Student: The target is the sulfurtransferase complex subunit TusC from Idiomarinaceae: MTMKRIAILQCSAARDSATEALDIALALASFDYPVQLILSDEAVKSLLNQPSKRYAMLELLDAEPIAISSTNITDTTALPANIDTVIVSPQQLKHHLNQFDEVLQFS

The starting nanobody is: QLQLVESGGGLVQAGGSMRLSCAASGFTDNSILGWHRQAPGKQRELVAKIFRALTIYDDSVKGRFTISRDNTKNTVYLQMNSLKVEDTAVYYCAAIDLRSEDLPIYWGQGTQVTVSS

Folding the sequences together gives this model.
Amino acid sequence: MTMKRIAILQCSAARDSATEALDIALALASFDYPVQLILSDEAVKSLLNQPSKRYAMLELLDAEPIAISSTNITDTTALPANIDTVIVSPQQLKHHLNQFDEVLQFS
Amino acid sequence: QLQLVESGGGLVQAGGSMRLSCAASGFTDNSILGWHRQAPGKQRELVAKIFRALTIYDDSVKGRFTISRDNTKNTVYLQMNSLKVEDTAVYYCAAIDLRSEDLPIYWGQGTQVTVSS
């Protein structure tokens, strides 16, 4: 039986929304779902300025690299080196999301 | 204070049923709760775990065991049906605190389940 591939789309850096998105991504990864946390627009700020150490746990749980979809962050050089990330441009985001069976949005 | 206390184990005939309970004091719906078991001479293995509406079962118990959670009582249950001799083990309640950066696993003391033929 094939597990659903799930995207967690975070569009805001608001503390409660970012915390819930990360909680759900970590839980899904712990349950062996193919899951990717996707940070778009303002949500990329969650990885800037003292990000939670819990983001690094996603890689340890075999979640997909955190996708960064922002006009202001076009490569991973500005992001913490210990957090596994990949760039998915805003132009590519819709196509990227279509590859998932479910998308859970957090704003 | 975080605490896991199992109950409900004992002796049961093969083909029978048994329900285990675990009082999970201090854990919230942001915790993963679960059951593991350790048979004599074997490593501890996952039986089932639950987070909100998500559940996972080991293949050996699918269709026979059901994990459930009552947040009003802070209790997780394992309903075990169609028990087999190979289900004999010490069953441990486990919890993972998702809000801790290391995702630590907390364990109960275990309850013995013995299935006789």
């Amino acid at each position: 039986m094939t597990m659903k591939r799930i995207a967690i789309l975070q569009c805001s850096a608001a503390r409660d929304s970012a915390t819930e998105a990360l909680d759900i991504a970590l839980a899904l990864a712990s349950f062996d779902y193919p899951v990717q946390l996707i940070l778009s627009d303002e949500a990329v700020k969650s990885l800037l300025n003292q990000p939670s150490k819990r983001y690094a746990m996603l890689e340890l749980l075999d979640a997909e690299p955190i996708a960064i979809s922002s006009t202001n962050i076009t490569d991973t050089t500005a992001l913490p080196a210990n957090i596994d990330t990949v760039i998915v441009s805003p132009q590519q985001l819709k196509h990227h999301l279509n590859q998932f069976d479910e998308v859970l949005q957090f704003s | 204070q975080l605490q896991l206390v199992e109950s409900g184990g004992g002796l049961v005939q093969a083909g029978g049923s048994m329900r285990l309970s675990c009082a999970a004091s201090g854990f919230t719906d942001n915790s993963i709760l679960g059951w593991h078991r350790q048979a004599p001479g074997k490593q501890r293995e996952l039986v089932a775990k639950i987070f909100r509406a998500l559940t996972i079962y080991d293949d050996s118990v699918k269709g026979r065991f059901t994990i459930s959670r009552d947040n009003t009582k802070n209790t997780v249950y394992l309903q075990m049906n169609s028990l087999k001799v190979e289900d004999t083990a010490v069953y441990y309640c486990a919890a993972i605190d998702l809000r801790s950066e290391d995702l630590p696993i907390y364990w109960g003391q275990g309850t013995q389940v013995t299935v006789s033929s």

Tutor: All structures and binding effects here are predicted from computer models of the interface, not measured.

Student: L98D changes the binder's CDR3 residue Leu98 (numbered sequentially along the chain), which rests on target Ala27 and makes a backbone hydrogen bond to target Arg54. In which direction does it push binding?

Tutor: Sharply downward, in the prediction. The variant has no reliably modelled pose, so its contacts are unknown. Burying a charge against nonpolar Ala27 is probably costly. Leu98 stays.

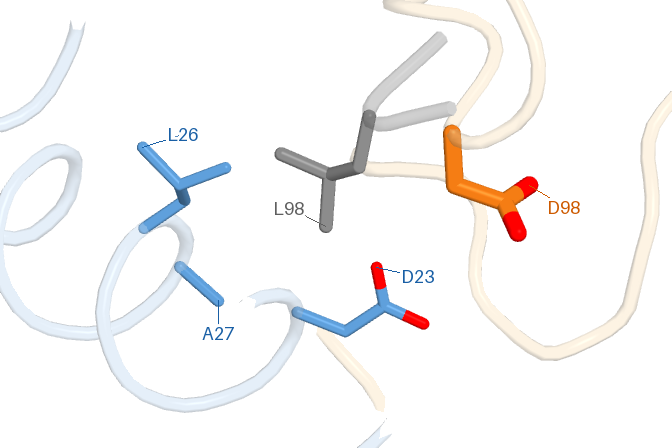
L98D laid onto the earlier design's pose, with the old side chain gray, the new one orange and target Asp23, Leu26 and Ala27 blue. Only one of the repeated predictions is pictured each time, with dashes for its possible hydrogen bonds; the text goes by what most predictions agree on, which may be fewer bonds.

Student: Ile105 in CDR3 has no lasting contact with the target. Is complex formation favoured or disfavoured by I105Q?

Tutor: Favoured, as modelled, making this the best design so far. Gln105 has no lasting contact either, so the contacts don't explain the gain.

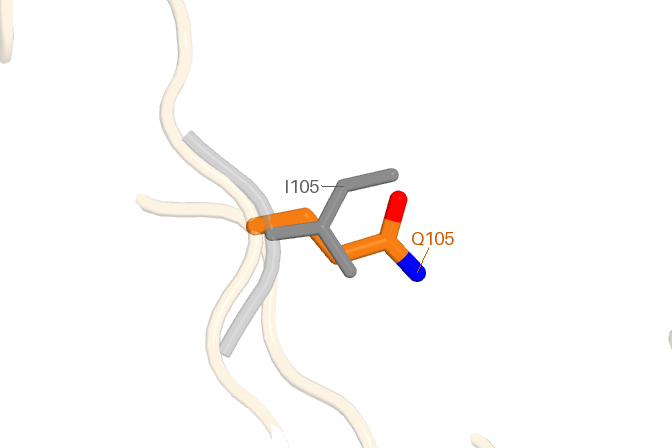
I105Q, with no target residue near enough to draw.

Student: Leu103 in CDR3 lies against target Leu26 and Met57. After L103M, does binding go down?

Tutor: No, it is predicted to go up, and the mutation is carried forward. Met103 keeps both contacts and also reaches target Leu61. Its longer, flexible side chain seems to fit this hydrophobic, helical patch more fully.

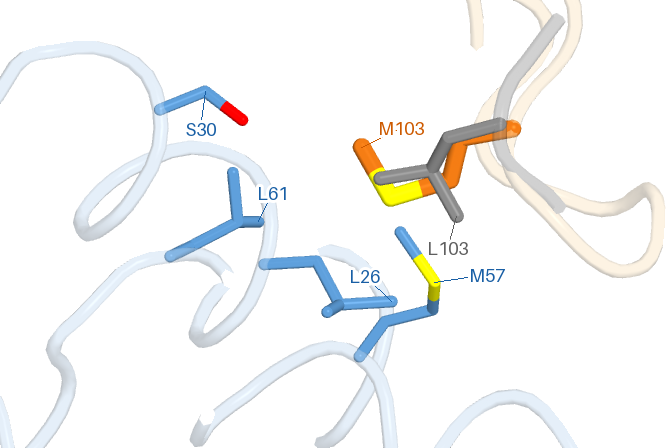
L103M beside target Leu26, Ser30, Met57 and Leu61.

Student: Arg52 in CDR2 forms a salt bridge with target Glu20. R52K: keep or toss?

Tutor: Toss; computed binding worsens. Lys52 only grazes target Glu20 and Ile24. Binder Ile32 gains target Ala27, while binder Leu54 loses target Tyr33. Positive charge alone appears insufficient, and the bridge may need arginine's reach and broad, hydrogen-bonding tip.

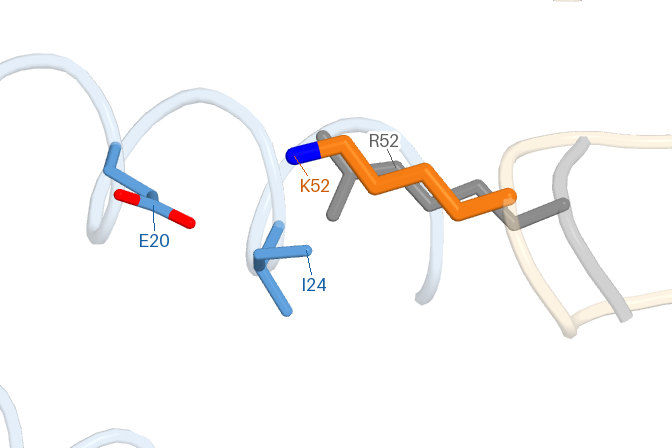
R52K beside target Glu20 and Ile24.

Student: Arg99 in CDR3 touches target Thr19 and Asp23 and forms a salt bridge with the latter, though it sits near the target's like-charged Arg54. Which way does R99A push binding?

Tutor: Far downward, by prediction. Ala99 merely brushes Arg54. Losing the bridge and the packing probably outweighs any relief from charge repulsion.

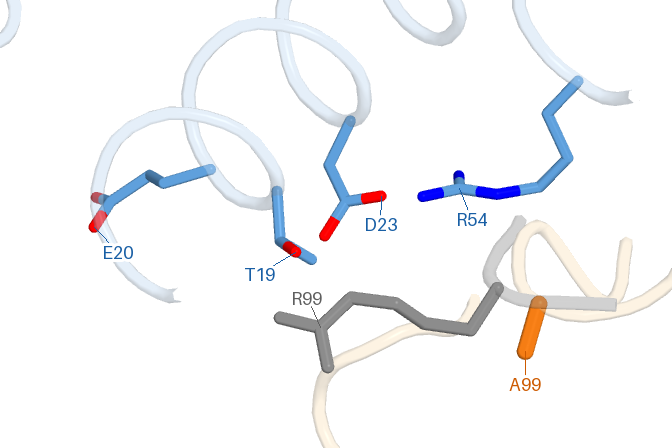
R99A among target Thr19, Glu20, Asp23 and Arg54.

Student: R99S replaces that same partner of target Asp23 with a small polar residue. Is the complex favoured or disfavoured?

Tutor: Strongly disfavoured in the model. Ser99 hardly meets target Arg54, and binder Leu54 loses target Tyr33. A short, neutral side chain apparently cannot stand in for Arg99, which stays.

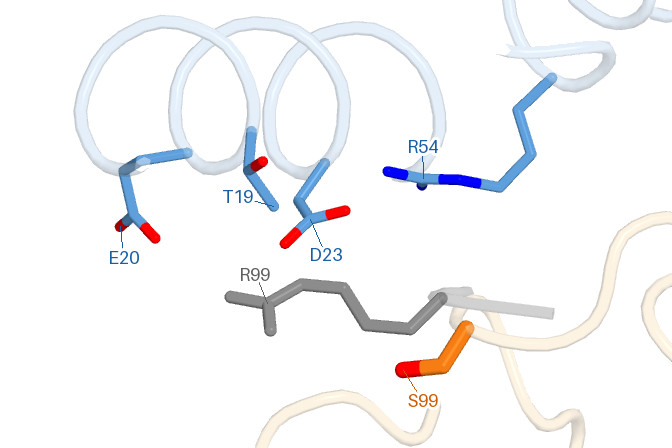
R99S among target Thr19, Glu20, Asp23 and Arg54.

Student: Binder Met103 nestles against target Leu26, Met57 and Leu61. Does binding fall after M103R?

Tutor: Yes, predicted binding falls steeply, and no dependable pose emerges. Arginine is long and flexible too, but its charge is likely unwelcome among those hydrophobic side chains.

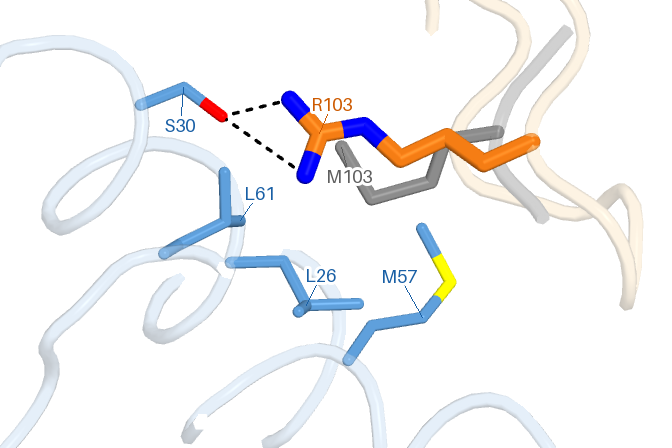
M103R beside target Leu26, Ser30, Met57 and Leu61.

Student: Ile56 in CDR2 leans on target Phe31. Is I56P one to keep or toss?

Tutor: Either; expected binding is about the same, so Ile56 remains. Pro56 still meets Phe31, which may be why little changes. Binder Ile32 picks up target Ala27, while binder Leu54 and Arg99 lose target Tyr33 and Thr19 respectively.

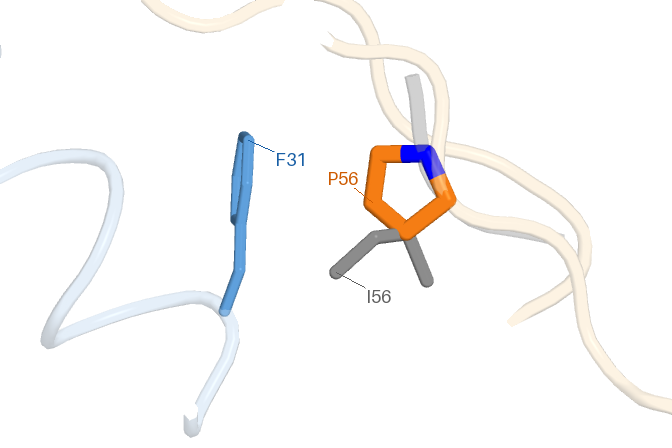
I56P beside target Phe31, with the old binder laid onto the new pose.

Student: I56Q puts an amide at that same contact with target Phe31. In which direction does binding move?

Tutor: Strongly upward, as computed. Gln56 still lies against Phe31 and adds a hydrogen bond to Asp32 in the adjoining target loop. That bond is the likely source of the gain, since neither isoleucine nor proline has a side chain able to make it. I56Q joins I105Q+L103M in the best design so far.

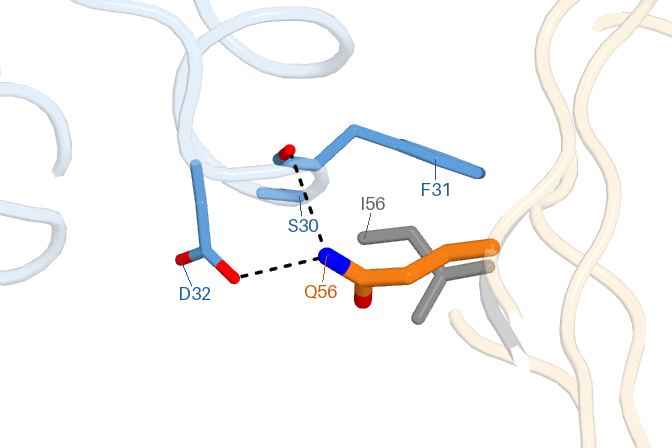
I56Q beside target Ser30, Phe31 and Asp32.

Student: Thr55 in CDR2 only skims target Phe31. Does T55I favour or disfavour the complex?

Tutor: Neither, in the prediction, so Thr55 is retained. Ile55 skims Phe31 just as lightly, though binder Leu54 gains target Ala27. Position 55 seems too peripheral for added hydrophobicity to pay.

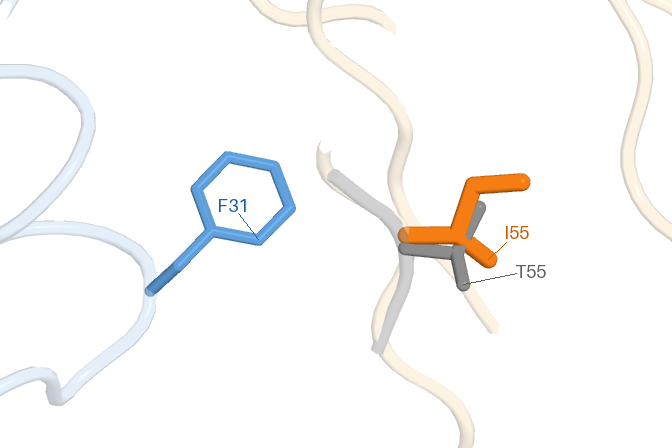
T55I beside target Phe31.

Student: Back to binder Arg99, with its hold on target Thr19 and Asp23. After R99N, does binding go down?

Tutor: Yes, modelled binding goes down, and Arg99 stays. Asn99 makes no persistent target contact. Binder Asn30 now hydrogen-bonds to Asp23, which might cushion the loss, although the steeper drops with alanine and serine come in a design without Gln56.

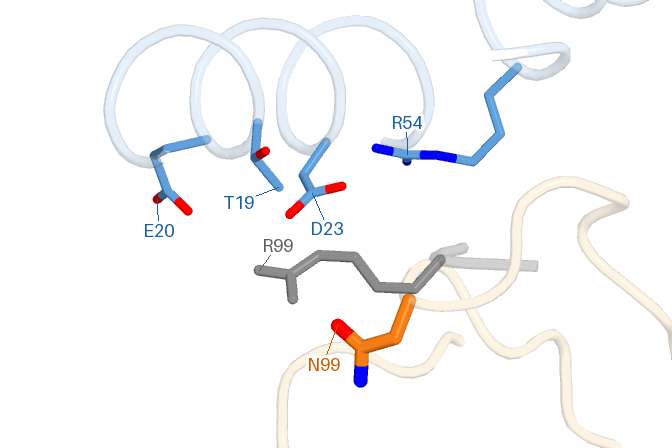
R99N among target Thr19, Glu20, Asp23 and Arg54.

Student: Asp102 in CDR3 scarcely reaches target Met57. D102F: keep or toss, for binding?

Tutor: Either; predicted binding hardly moves, and the mutation is not adopted. Phe102 also makes only glancing contact with Met57, so the ring presumably finds little surface to cover.

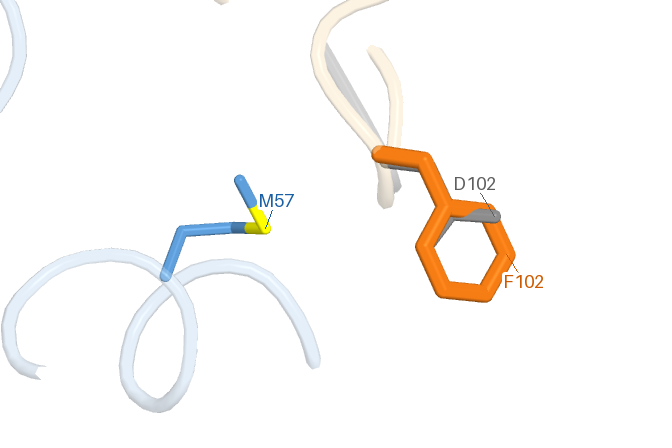
D102F beside target Met57.

Student: Phe51 in CDR2 sits across Ile24, Ala27 and Phe31, along one face of a target helix. Where does F51Y push binding?

Tutor: Nowhere much, as computed, so Phe51 stays. Tyr51 holds Ala27 and Phe31 but lets go of Ile24. An aromatic ring over those two residues appears to be enough.

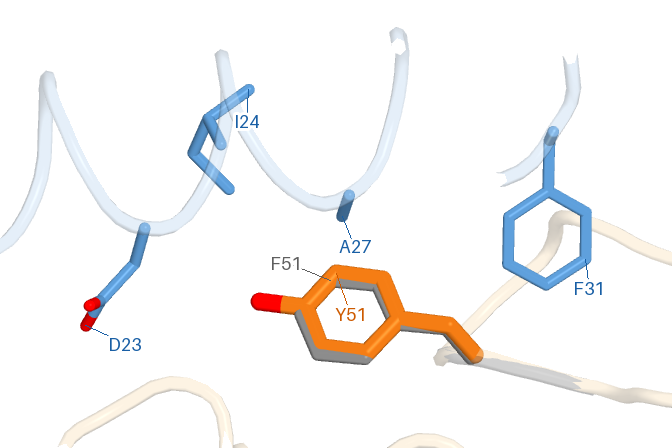
F51Y beside target Asp23, Ile24, Ala27 and Phe31.

Student: M103F brings a ring to where binder Met103 meets target Leu26, Met57 and Leu61. Is complex formation favoured or disfavoured?

Tutor: Disfavoured, according to the model. Phe103 touches the same residues, but binder Phe51 loses target Ile24. F51Y tolerates losing that contact, so the likelier cause is that a rigid ring fits this patch less comfortably than pliable methionine.

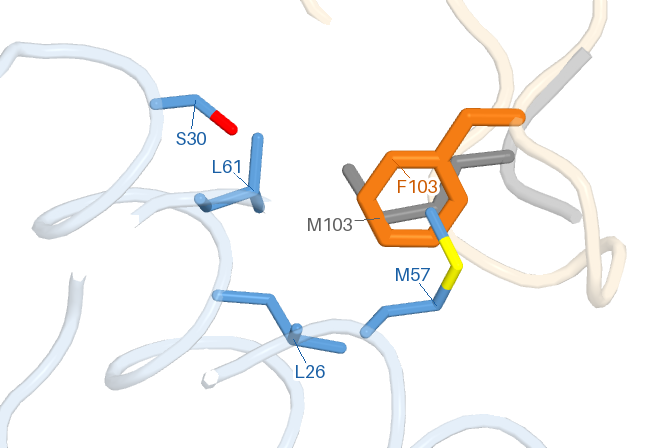
M103F beside target Leu26, Ser30, Met57 and Leu61.

Student: Binder Phe51 covers target Ile24, Ala27 and Phe31. Does binding drop after F51P?

Tutor: Yes, a large drop is predicted, and the binder cannot be placed with confidence. Proline removes the aromatic surface and may also distort the CDR2 backbone.

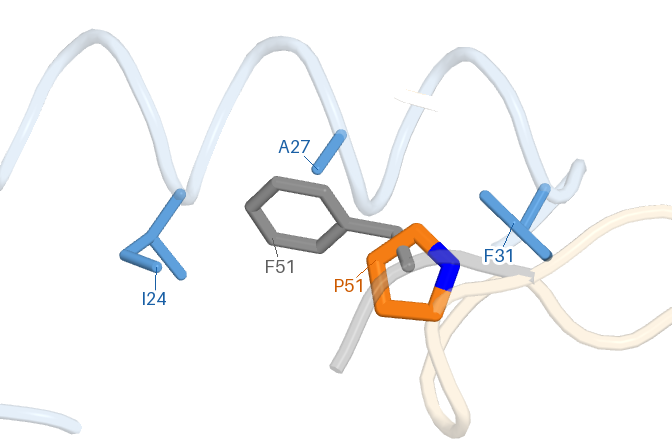
F51P laid onto the earlier design's pose, beside target Ile24, Ala27 and Phe31.

Student: F51S puts serine in place of that ring over target Ile24, Ala27 and Phe31. Keep or toss?

Tutor: Toss; expected binding is much worse. Ser51 retains only Phe31, although binder Leu54 gains Ala27. Serine lacks proline's backbone constraint, which suggests that losing the large ring is damaging in itself.

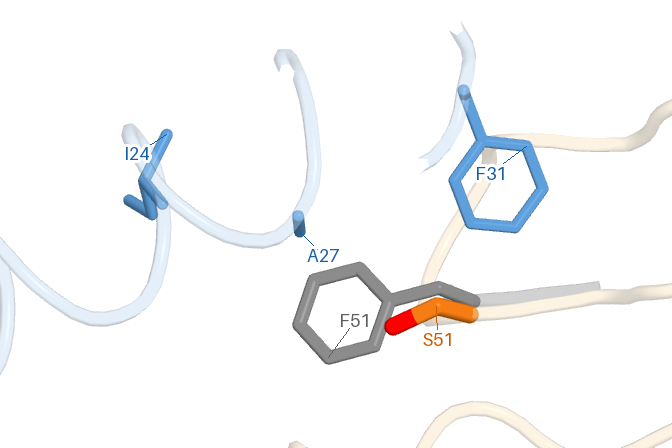
F51S beside target Ile24, Ala27 and Phe31.

Student: Leu54 in CDR2 is tucked against target Leu28, Phe31 and Tyr33. In which direction does L54W push binding?

Tutor: Predicted binding stays about level, and Leu54 is kept. Trp54 preserves those contacts and adds target Ile24 and Leu104. Binder Ile32 and Leu98 gain target Ala27 and Leu26 respectively, but binder Glu101 loses a salt bridge with target Lys53. The gains and the loss may cancel.

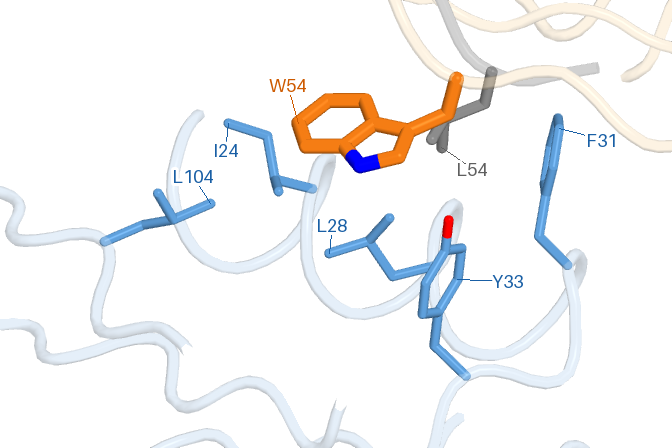
L54W among target Ile24, Leu28, Phe31, Tyr33 and Leu104.

Student: Which design ranks best overall?

Tutor: The one carrying I56Q+L103M+I105Q, which has a confidently modelled interface and is predicted to bind far better than the start: QLQLVESGGGLVQAGGSMRLSCAASGFTDNSILGWHRQAPGKQRELVAKIFRALTQYDDSVKGRFTISRDNTKNTVYLQMNSLKVEDTAVYYCAAIDLRSEDMPQYWGQGTQVTVSS

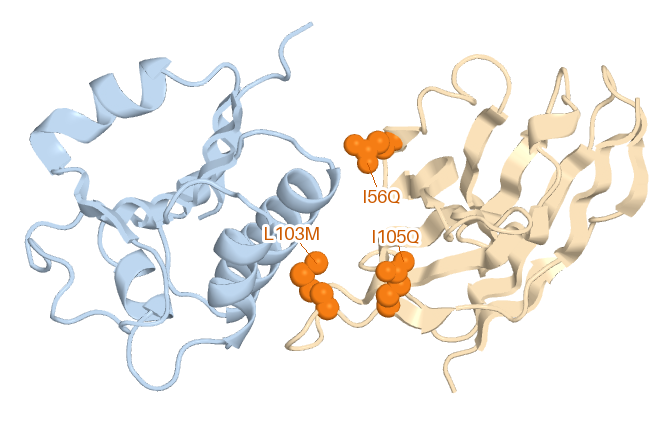
The whole final complex, with the target pale blue, the binder pale orange and the side chains changed by I56Q+L103M+I105Q as orange spheres.

Student: What does this target want from a binder?

Tutor: The predictions favour hydrophobic cover for its helices, with polar partners for the acidic residues nearby. In CDR2, that means an aromatic ring at 51 over target Ala27 and Phe31, leucine or tryptophan at 54, arginine at 52 for target Glu20, and glutamine at 56 to touch Phe31 while bonding to target Asp32.

In CDR3, they favour leucine at 98 against target Ala27, arginine at 99 for target Asp23, and flexible methionine at 103 against target Leu26, Met57 and Leu61. Glutamine is preferred to isoleucine at 105, for reasons the contacts don't show. Binder Ile32 and Lys49 also meet target Phe31, and binder Glu101 pairs with target Lys53, but no variant tests those positions.

The predictions argue against aspartate at binder position 98, arginine or a rigid ring at 103, removing the aromatic ring at 51, and shortening Arg52 or Arg99. Extra hydrophobic bulk at 54, 55 or 102 brings no clear predicted benefit, even where it adds contacts.